Reading a nanobody interface on streptomycin 3''-adenylyltransferase

A tryptophan on a helix is the landmark of this site: a large aromatic surface with acidic side chains close by. The target is streptomycin 3''-adenylyltransferase, an enzyme that inactivates streptomycin by attaching an adenylyl group to it. The binder is a nanobody. Every structure and every binding outcome below is computed, not measured at the bench.

Target sequence: MNQLRETVGWADRVLGGNLIGAYLHGSSVLGGLKPASDVDVLLVSRRSMDEQERRALLEGLLSISGSGDTARPVELTVVVQSEVRPWRYSPTCDFLYGEWLRADYEAGTVPRAEPMPDLALLISMTLTGDAPLTGPRPAQVLDPVPHADLVRASVAGIPELLDDLEGDTRNVLLTLARIWATLATGRIMPKDAAADWAVGQLPPEHRAVLEHARQLYLTCSYAEESWSEALGTRVRPHVDGVLAEIERLSSGAG
Starting binder sequence: QVKLQESGGGLVQPGESLTLSCAVSVRISSIFALGWYRQAPGKQREMVASITNAGSTNYLDSVKGRFTVSRDNTKNTVKLQMNSLKPEDTAIYYCNALQMGRYGGEDYWGQGTQVTVSS

This is the structural model for those sequences.
């Protein structure tokens, strides 16, 4: 009786026979100490959506996302099965709905097919989560993503992430920890778990920065959401150390 | 990246009203949900009121009908109108923003503003 059921029901009505299955991914299947607040769904379709399907799906999602008693944000991604099975890097996303794009949708943008390396992570989470909302189990309709392509996808976003280091230090450090944990373990962890894992891997002198970021993320007391001068000077050496580990793992030299 | 600054707290008598305001450093149209949490000494932080970019509001049961959350996209603020204040409402009130991005949601918090309702 919630936004998840509404989302899947609407997708089924719009796509009909074009819909192979609908699957949970993201925070709903990752766990962690912070409760999942969003509705993260992957749809697998038989063919690319036509213009009418795209507009109808978008219109319904705009109405469902952020509305109702639970008011959860929706993220919905559509892939055409033949574009991701057999798996090949440079995967194509047929349709993406995310709340960070709402202004674009309201201005008239209709989601189109486009390359989306992040599908490597999404499909991996979908397979690991194994949580069908409708249709066959994910492993019956999707191929595993090779570790090398998960690495490529994860690394591709690092330059843009680092551009925010000074403006959003906490988020950058936690996201780097998640990238590192993913490359090292093959599992996609929630931010708090990835940070805890990374602290265990770091030499003692590099732990404090990440422990602080993790604490800021988990606590509700942000009167001290600032980086002391002493701790701030340790941020860049920490980042350099994590990037070296990511490089080692991405090159296979480690 | 998202910075939040609360104002409007203070000391009031039971039955009086206060308006809390929160200035947001980015366009609030890019923020999925804005809201207010509170924490009294020795208690866990609890959600008081929230409003989404779709306009949906949610309230803690004990404040429903007394408190109203609103957002002003042109001034980049979120407000909490608190009417019929009670001693039980005494707490530090924190502004919260939930920003959704490609890699998940991220919460941002203000430093808080004290509201004290005399007993």
């Amino acid at each position: 009786m919630n936004q998840l059921r509404e989302t899947v029901g609407w997708a089924d009505r719009v796509l009909g026979g074009n819909l192979i299955g609908a699957y949970l991914h993201g925070s709903s299947v990752l766990g962690g100490l912070k409760p999942a607040s969003d509705v993260d769904v992957l749809l697998v379709s038989r063919r690319s959506m036509d213009e009418q399907e795209r507009r109808a799906l978008l219109e319904g999602l705009l109405s469902i996302s952020g509305s109702g008693d639970t008011a959860r944000p929706v993220e919905l991604t559509v892939v055409v099965q033949s574009e991701v099975r057999p798996w090949r890097y440079s995967p194509t996303c047929d349709f993406l709905y995310g709340e960070w794009l709402r202004a674009d949708y309201e201005a008239g943008t209709v989601p189109r097919a486009e390359p989306m390396p992040d599908l490597a992570l999404l499909i991996s989470m979908t397979l690991t989560g194994d949580a069908p909302l409708t249709g066959p189990r994910p492993a019956q309709v999707l191929d595993p993503v090779p570790h090398a392509d998960l690495v490529r996808a994860s690394v591709a976003g690092i330059p843009e992430l680092l551009d925010d280091l000074e403006g959003d230090t906490r988020n950058v450090l936690l996201t780097l920890a998640r990238i590192w944990a993913t490359l090292a373990t093959g599992r996609i962890m929630p931010k708090d778990a990835a940070a805890d894992w990374a602290v265990g891997q770091l030499p003692p002198e590099h732990r404090a920065v990440l422990e602080h970021a993790r604490q800021l993320y988990l606590t509700c007391s942000y009167a001290e959401e600032s980086w002391s001068e002493a701790l701030g000077t340790r941020v860049r050496p920490h980042v350099d150390g994590v990037l070296a580990e990511i490089e080692r793992l991405s090159s296979g030299a480690g | 990246q998202v910075k939040l600054q609360e104002s409007g707290g203070g000391l009031v008598q039971p039955g009086e009203s206060l308006t809390l305001s929160c200035a947001v450093s980015v366009r609030i149209s890019s923020i999925f949900a804005l809201g207010w949490y509170r924490q009294a000494p020795g208690k866990q932080r609890e959600m008081v009121a929230s409003i989404t970019n779709a306009g949906s509001t949610n309230y803690l049961d004990s404040v429903k009908g007394r408190f109203t959350v609103s957002r002003d996209n042109t001034k980049n603020t979120v407000k909490l109108q608190m009417n019929s204040l009670k001693p039980e409402d005494t707490a530090i009130y924190y502004c919260n923003a939930l920003q959704m991005g490609r890699y998940g949601g991220e919460d941002y918090w203000g430093q808080g503003t004290q509201v004290t309702v005399s007993s």

Residues are numbered sequentially along each chain, so antibody numbering schemes do not apply. The landmark is target Trp100. Beside it lie the acids Glu99 and Asp118, and a loop from Ser65 to Pro73 forms the neighbouring surface. In the starting model, binder Arg102 packs on Trp100 and forms a salt bridge with Asp118, while binder Phe32 packs on target Gly66, Arg72, Pro73 and Glu99. Each candidate below alters the parent sequence, meaning the best design so far.

1. Q: The first candidate carries N53A in CDR2 and Y103N in CDR3. How does replacing these two polar residues affect predicted binding?
A: There is no clear predicted change, and the parent sequence stays as it is. Binder Asn53 hydrogen-bonds to target Glu99 and packs on target Arg102; Ala53 keeps only the packing. Binder Tyr103 hydrogen-bonds to Asp118, whereas Asn103 uses its backbone to reach target Asn171 and Lys191. The modelled pose also shifts, and binder Asp107, Tyr108 and Trp109 lose contacts. The contacts do not show why these losses cost so little.

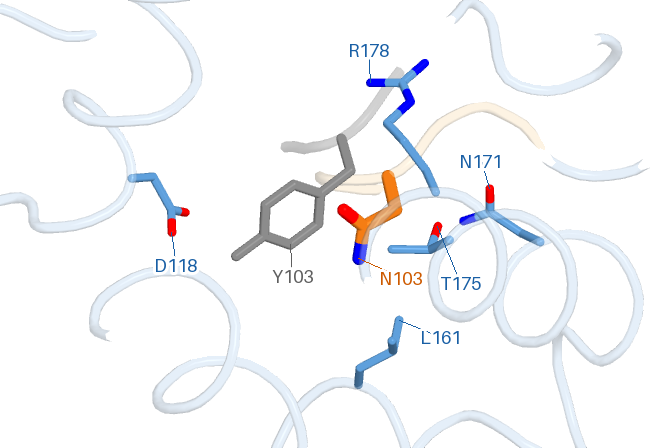
Close-up of Y103N, with the old side chain in gray, the new one in orange and target residues Asp118, Leu161, Asn171, Thr175 and Arg178 in blue. Each close-up shows one of several predicted models, with close polar atoms joined by dashes; the discussion ignores those that don't recur across predictions.

2. Q: This candidate places two mutations in CDR3, G101S and Y108D. What does the model expect?
A: The predicted effect is neutral, so neither mutation is carried forward. Residue 101 merely grazes target Trp100 as either glycine or serine. Tyr108 hydrogen-bonds to target Asp168, and Asp108 has no lasting contact there. One plausible reason is that two negative side chains repel each other, yet losing this hydrogen bond brings no visible penalty.

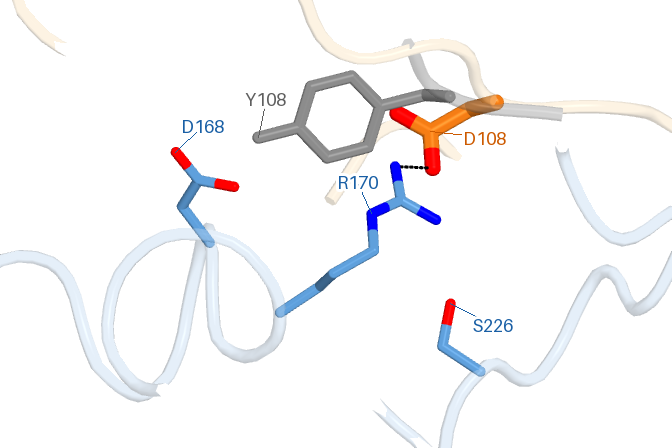
Close-up of Y108D, with target residues Asp168, Arg170 and Ser226.

3. Q: Now T52Y in CDR2 is paired with R102I in CDR3. Is affinity expected to rise or fall?
A: This candidate is predicted to bind far more weakly, and the parent sequence is kept. Thr52 hydrogen-bonds to the backbone of target Gly66 and packs on it, while binder Arg102 stacks against Trp100 and pairs with Asp118. The model finds no reliable placement for the altered binder, so its new contacts cannot be read. Isoleucine has no charge to offer Asp118, a likely part of the loss, though the two mutations are not separated.

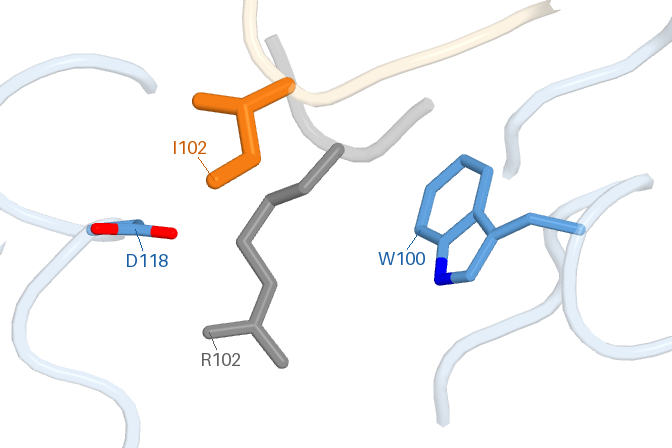
Close-up of R102I laid onto the earlier design's pose, with target residues Trp100 and Asp118.

4. Q: Position 52 changes again, as T52R, together with G101Y in CDR3. What follows from two much larger side chains?
A: The predicted effect is negative, and the parent sequence remains. Thr52 is a small residue in contact with Gly66, and Gly101 only brushes Trp100. No dependable pose emerges for the candidate. Arginine may simply be too large for the place threonine occupies, but tyrosine at 101 could equally be at fault.

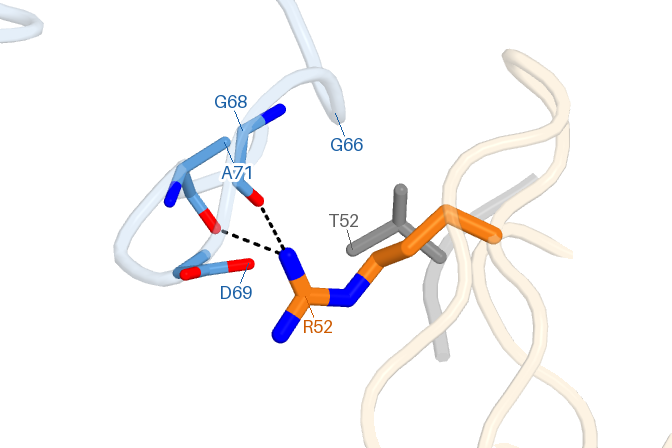
Close-up of T52R, with target residues Gly66, Gly68, Asp69 and Ala71.

5. Q: Four mutations arrive together: F32Y in CDR1, N58H in CDR2, and L98Y and R102H in CDR3. How does the candidate fare?
A: It is expected to reduce affinity severely, and none of the four is kept. Phe32 and Arg102 hold substantial contacts in the parent sequence, whereas Asn58 and Leu98 touch the target only lightly. The model offers no trustworthy pose. Histidine carries a positive charge much less dependably than arginine, which may weaken the pairing with Asp118, but four simultaneous changes prevent a firm assignment.

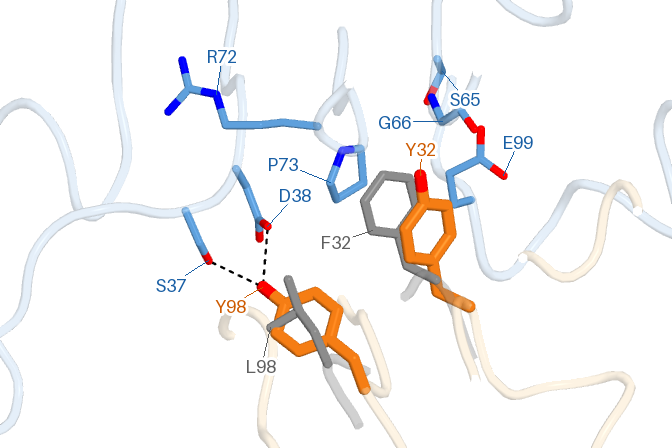
Close-up of F32Y and L98Y, with target residues Ser37, Asp38, Ser65, Gly66, Arg72, Pro73 and Glu99.

6. Q: In CDR3, M100Y is combined with Y108N. Does an aromatic ring at position 100 help?
A: The candidate is predicted to bind much more weakly, so the parent sequence stands. Met100 packs on target Asp38, Pro73 and Glu99, and Tyr108 hydrogen-bonds to Asp168. With both replaced, the interface is no longer modelled with confidence. Tyrosine is bulkier than methionine and may not fit the same space, although Y108N is not tested apart from it.

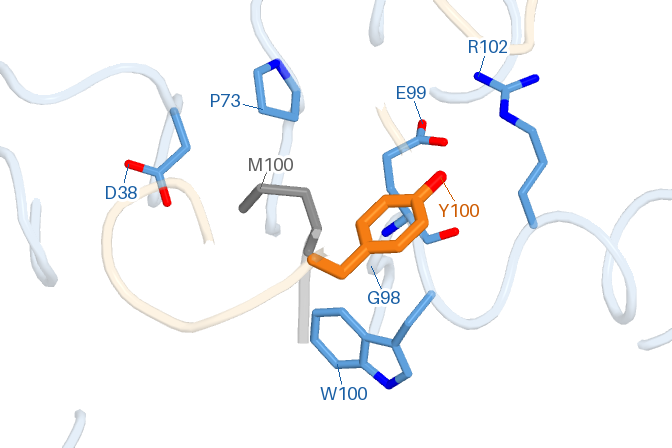
Close-up of M100Y laid onto the earlier design's pose, with target residues Asp38, Pro73, Gly98, Glu99, Trp100 and Arg102.

7. Q: This candidate joins N58K in CDR2 to G101F in CDR3. What is the predicted result?
A: The predicted effect is positive, and both mutations enter the parent sequence. Asn58 only skims target Gly68, Asp69 and Ala71, while Lys58 hydrogen-bonds to the backbone of Asp69. Phe101, like glycine before it, barely meets Trp100. Contacts by binder Gln1, Asp107 and Tyr108 disappear, so the gain is not a matter of contact number. A positive side chain near acidic Asp69 is a reasonable explanation, but the pair is not separated.

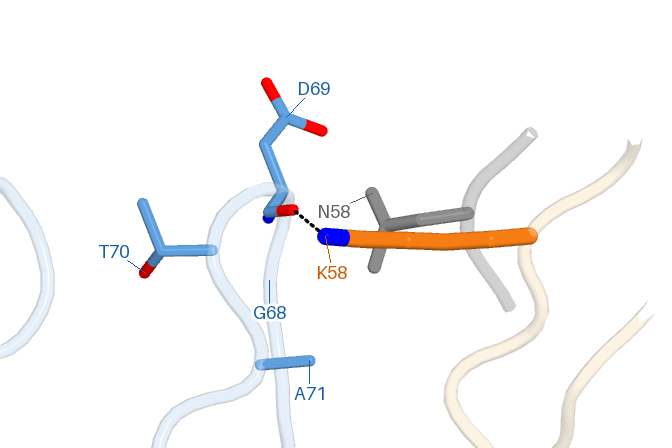
Close-up of N58K, with target residues Gly68, Asp69, Thr70 and Ala71.

8. Q: Next come K58G in CDR2 and F101M, Y103F and G105A in CDR3. Can the new set improve on the parent sequence?
A: It is predicted to bind more weakly, and the parent sequence is unchanged. Gly58 loses the lysine's hydrogen bond to the backbone of Asp69. Meanwhile Phe103 packs on target Asp118, Leu121, Leu122 and Met125, and binder Arg102 and Glu106 gain salt bridges with target Glu75 and Lys191. Met101 still makes only light contact, and Ala105 makes none that lasts. The loss of lysine's charge near Asp69 may outweigh the gains, but no single mutation can be blamed.

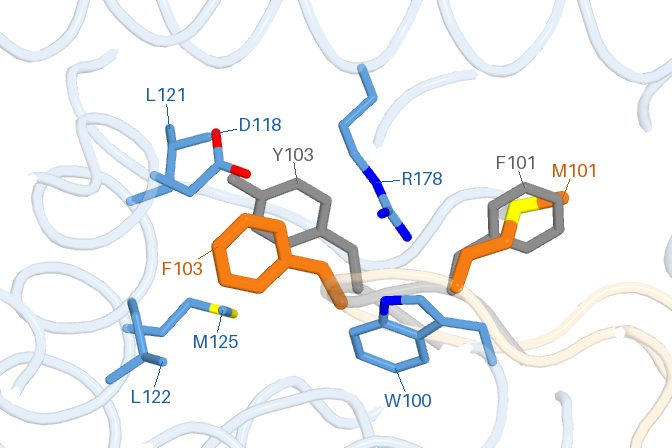
Close-up of Y103F and F101M, with the old binder laid onto the new pose and target residues Trp100, Asp118, Leu121, Leu122, Met125 and Arg178.

9. Q: One mutation falls in each CDR: R27G, A54P and D107N. What does the combination do?
A: It is expected to enhance affinity, and all three mutations are carried forward. Arg27 scarcely reaches target Ala103, and Gly27 does not reach it steadily. Pro54 packs on Gly66 just as alanine does. Asn107 packs on target Tyr222, which Asp107 only grazes, and binder Phe101 now packs on target Asp164. Against this, Asn53 loses its hydrogen bond to Glu99. These mixed changes do not reveal which mutation matters.

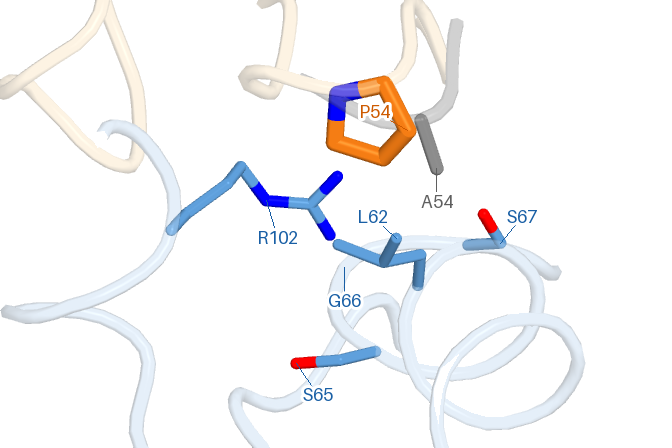
Close-up of A54P, with target residues Leu62, Ser65, Gly66, Ser67 and Arg102.

10. Q: The candidate has A33E in CDR1, with G105D, E106S and N107D in CDR3; the last restores the starting residue at 107. Which way does the prediction move?
A: The candidate is predicted to bind more tightly, and all four mutations join the parent sequence. Binder Glu106 forms a salt bridge with target Arg170 but also sits near Asp168, another negative charge. Ser106 gives up the salt bridge and touches Asp168 lightly. Easing that repulsion may help, though it is not isolated. Glu33, Asp105 and Asp107 make no steady contact, and Lys58 loses its hydrogen bond to the backbone of Asp69.

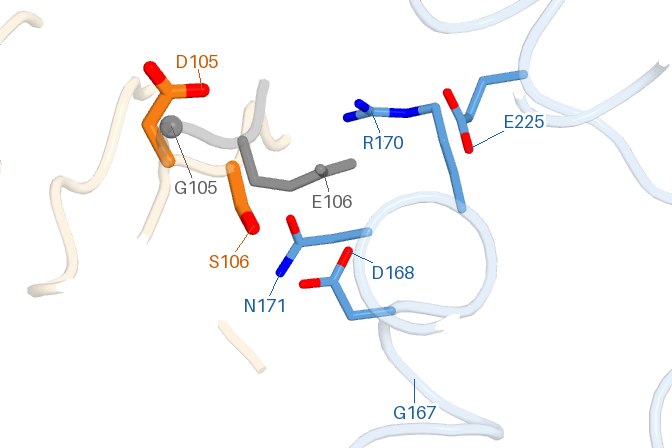
Close-up of E106S and G105D, with target residues Gly167, Asp168, Arg170, Asn171 and Glu225.

11. Q: F32Y in CDR1, N53Q in CDR2 and Y103I in CDR3 are introduced together. What becomes of the interface?
A: The predicted effect is strongly negative, and the parent sequence stays in place. Tyr32 keeps the packing on Gly66, Pro73 and Glu99 and even hydrogen-bonds to the backbone of Ala71; Gln53 still packs on target Arg102. Ile103, however, lacks a polar group to hydrogen-bond with Asp118, a possible contributor. The pose shifts, Ser56 and Met100 lose packing, and binder Asp105 comes near target Asp38, which has the same charge.

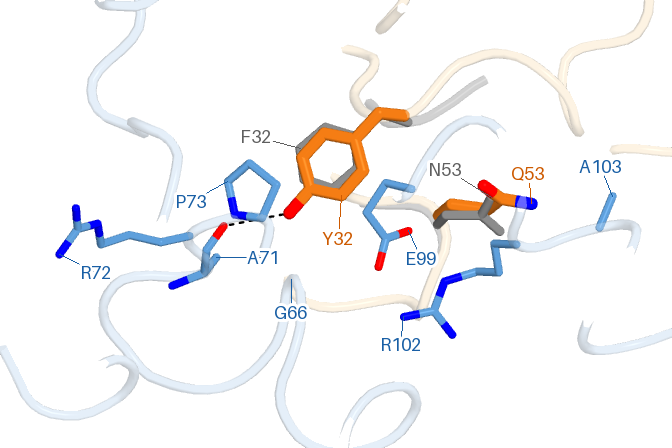
Close-up of F32Y and N53Q, with target residues Gly66, Ala71, Arg72, Pro73, Glu99, Arg102 and Ala103.

12. Q: Here F32I in CDR1 accompanies P54L and S56K in CDR2 and Y103F in CDR3. Does a more greasy set of side chains, plus one lysine, suit the site?
A: The candidate is expected to bind far more weakly, leaving the parent sequence intact. All four original residues contact the target: Phe32 and Pro54 by packing, Tyr103 through Asp118, and Ser56 through Ser67 and the backbone of Gly68. No convincing pose replaces them. Phenylalanine lacks the hydroxyl of Tyr103 and cannot repeat its side-chain hydrogen bond, but that is only one of several possible causes.

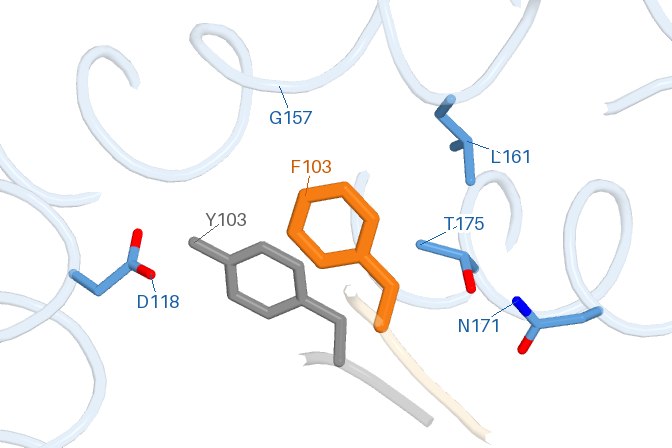
Close-up of Y103F laid onto the earlier design's pose, with target residues Asp118, Gly157, Leu161, Asn171 and Thr175.

13. Q: S29T in CDR1 is paired with M100T in CDR3. Can a smaller, more polar residue serve at position 100?
A: The prediction turns negative, and neither mutation is adopted. Met100 packs on Pro73 and Glu99, while Thr100 reaches only Pro73. Position 29 makes slight contact before and after. Ser56 also loses its packing on Ser67, and Tyr103 its hydrogen bond to Asp118. Threonine's smaller side chain probably covers less of the surface, although S29T is not ruled out as a contributor.

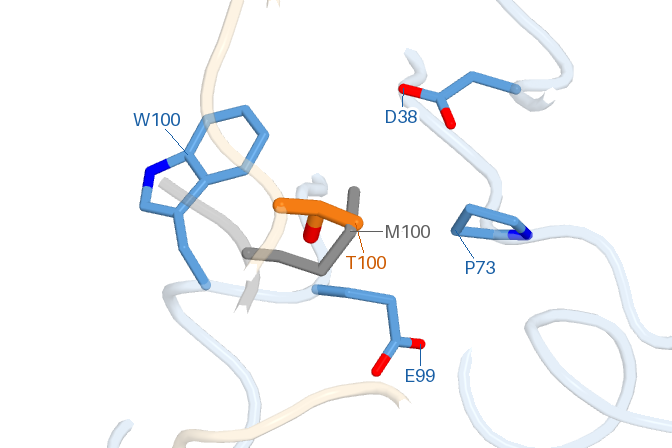
Close-up of M100T, with target residues Asp38, Pro73, Glu99 and Trp100.

14. Q: The mutations are S56P in CDR2 and G104T in CDR3. How do they balance?
A: Affinity is predicted to drop sharply, so the parent sequence holds. Ser56 packs on Ser67 and hydrogen-bonds to the backbone of Gly68; Pro56 retains the packing only, since its side chain has no group for that bond. Thr104 gains a hydrogen bond to target Lys191, and binder Asp105 moves close to like-charged Asp38. The lost serine bond is a likely cost, but the effects of the two mutations remain entangled.

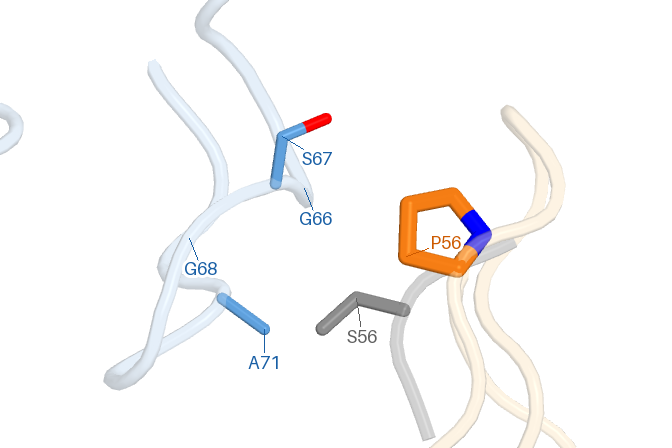
Close-up of S56P, with target residues Gly66, Ser67, Gly68 and Ala71.

15. Q: An aromatic ring leaves CDR1 through F32A, and another enters CDR2 through N53F. Is the exchange an even one?
A: It is not: the candidate is predicted to bind far more weakly, and the parent sequence is retained. Phe32 packs on Gly66, Pro73 and Glu99, and Asn53 packs on target Arg102. No firm pose is obtained for the exchange. Alanine is too small to replace the packing surface of phenylalanine, which may explain much of the loss, but N53F could also contribute.

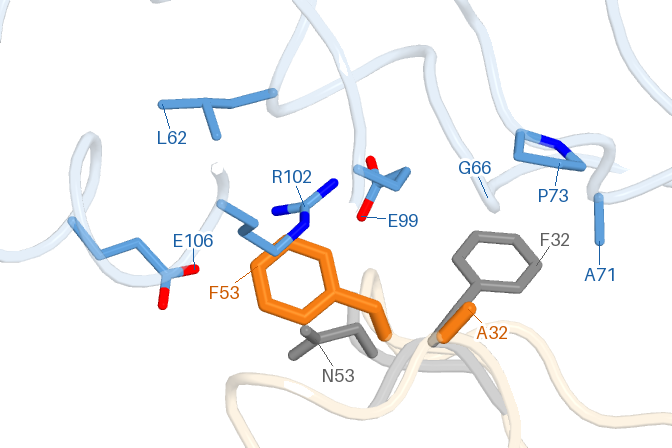
Close-up of F32A and N53F laid onto the earlier design's pose, with target residues Leu62, Gly66, Ala71, Pro73, Glu99, Arg102 and Glu106.

16. Q: F32Y and N53Q appear as a pair, with Tyr103 left unchanged. Are these conservative replacements tolerated?
A: Again the predicted effect is strongly negative, and the parent sequence is kept. Tyr32 preserves the packing of phenylalanine and adds a hydrogen bond to the backbone of Ala71, while Gln53 still packs on target Arg102. The only listed loss is Met100's packing on Glu99. The pair is therefore enough for a large predicted penalty without Y103I, but these contacts do not explain its size.

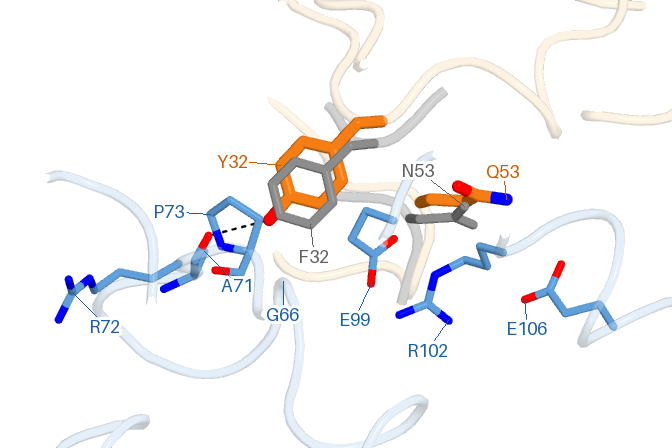
Close-up of F32Y and N53Q, with target residues Gly66, Ala71, Arg72, Pro73, Glu99, Arg102 and Glu106.

The overall best design is the parent sequence left after these candidates. It differs from the start by R27G, A33E, A54P, N58K, G101F, G105D and E106S, and is predicted to bind far more tightly than the start.

Final binder sequence: QVKLQESGGGLVQPGESLTLSCAVSVGISSIFELGWYRQAPGKQREMVASITNPGSTKYLDSVKGRFTVSRDNTKNTVKLQMNSLKPEDTAIYYCNALQMFRYGDSDYWGQGTQVTVSS

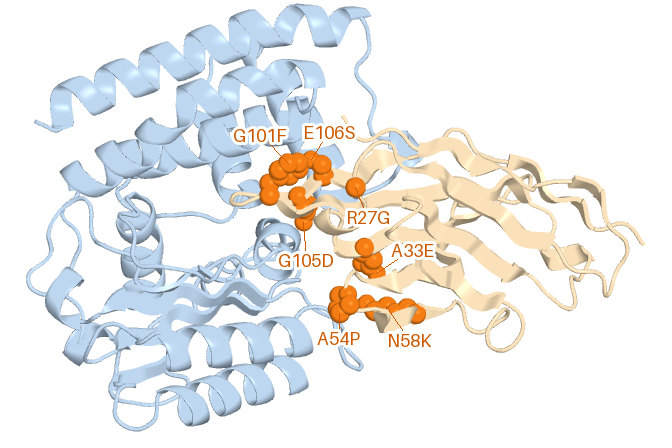
The whole final complex, with the target in pale blue, the binder in pale orange and the side chains that differ from the start as orange spheres.

What does this target want from a binder? The predictions favor a positive, extended side chain at 102: arginine packs on Trp100 and pairs with Asp118, and both candidates that replace it fall sharply. At 32 they favor phenylalanine against Gly66, Pro73 and Glu99; tyrosine, isoleucine and alanine all appear in much weaker candidates, though never alone. Methionine suits 100, where tyrosine and threonine both accompany losses.

Along the target's glycine-containing loop, small side chains do best. Threonine at 52 and serine at 56 each hydrogen-bond to its backbone, and every candidate replacing either one is predicted to be weaker. Proline at 54 and lysine at 58 belong to improved combinations; in the final model, Lys58 hydrogen-bonds to the backbone of Thr70. Asparagine at 53 is best kept, although alanine there, alongside Y103N, costs nothing clear. Tyrosine at 103 offers Asp118 a hydrogen bond, but its importance is less certain, for the same reason.

What is best avoided is bulk at 52, loss of charge at 102, and probably a negative side chain at 106 close to Asp168. Added contacts are no guarantee either: several weaker candidates gain hydrogen bonds or packing. These lessons stay provisional, because every candidate combines mutations and real binding remains unknown.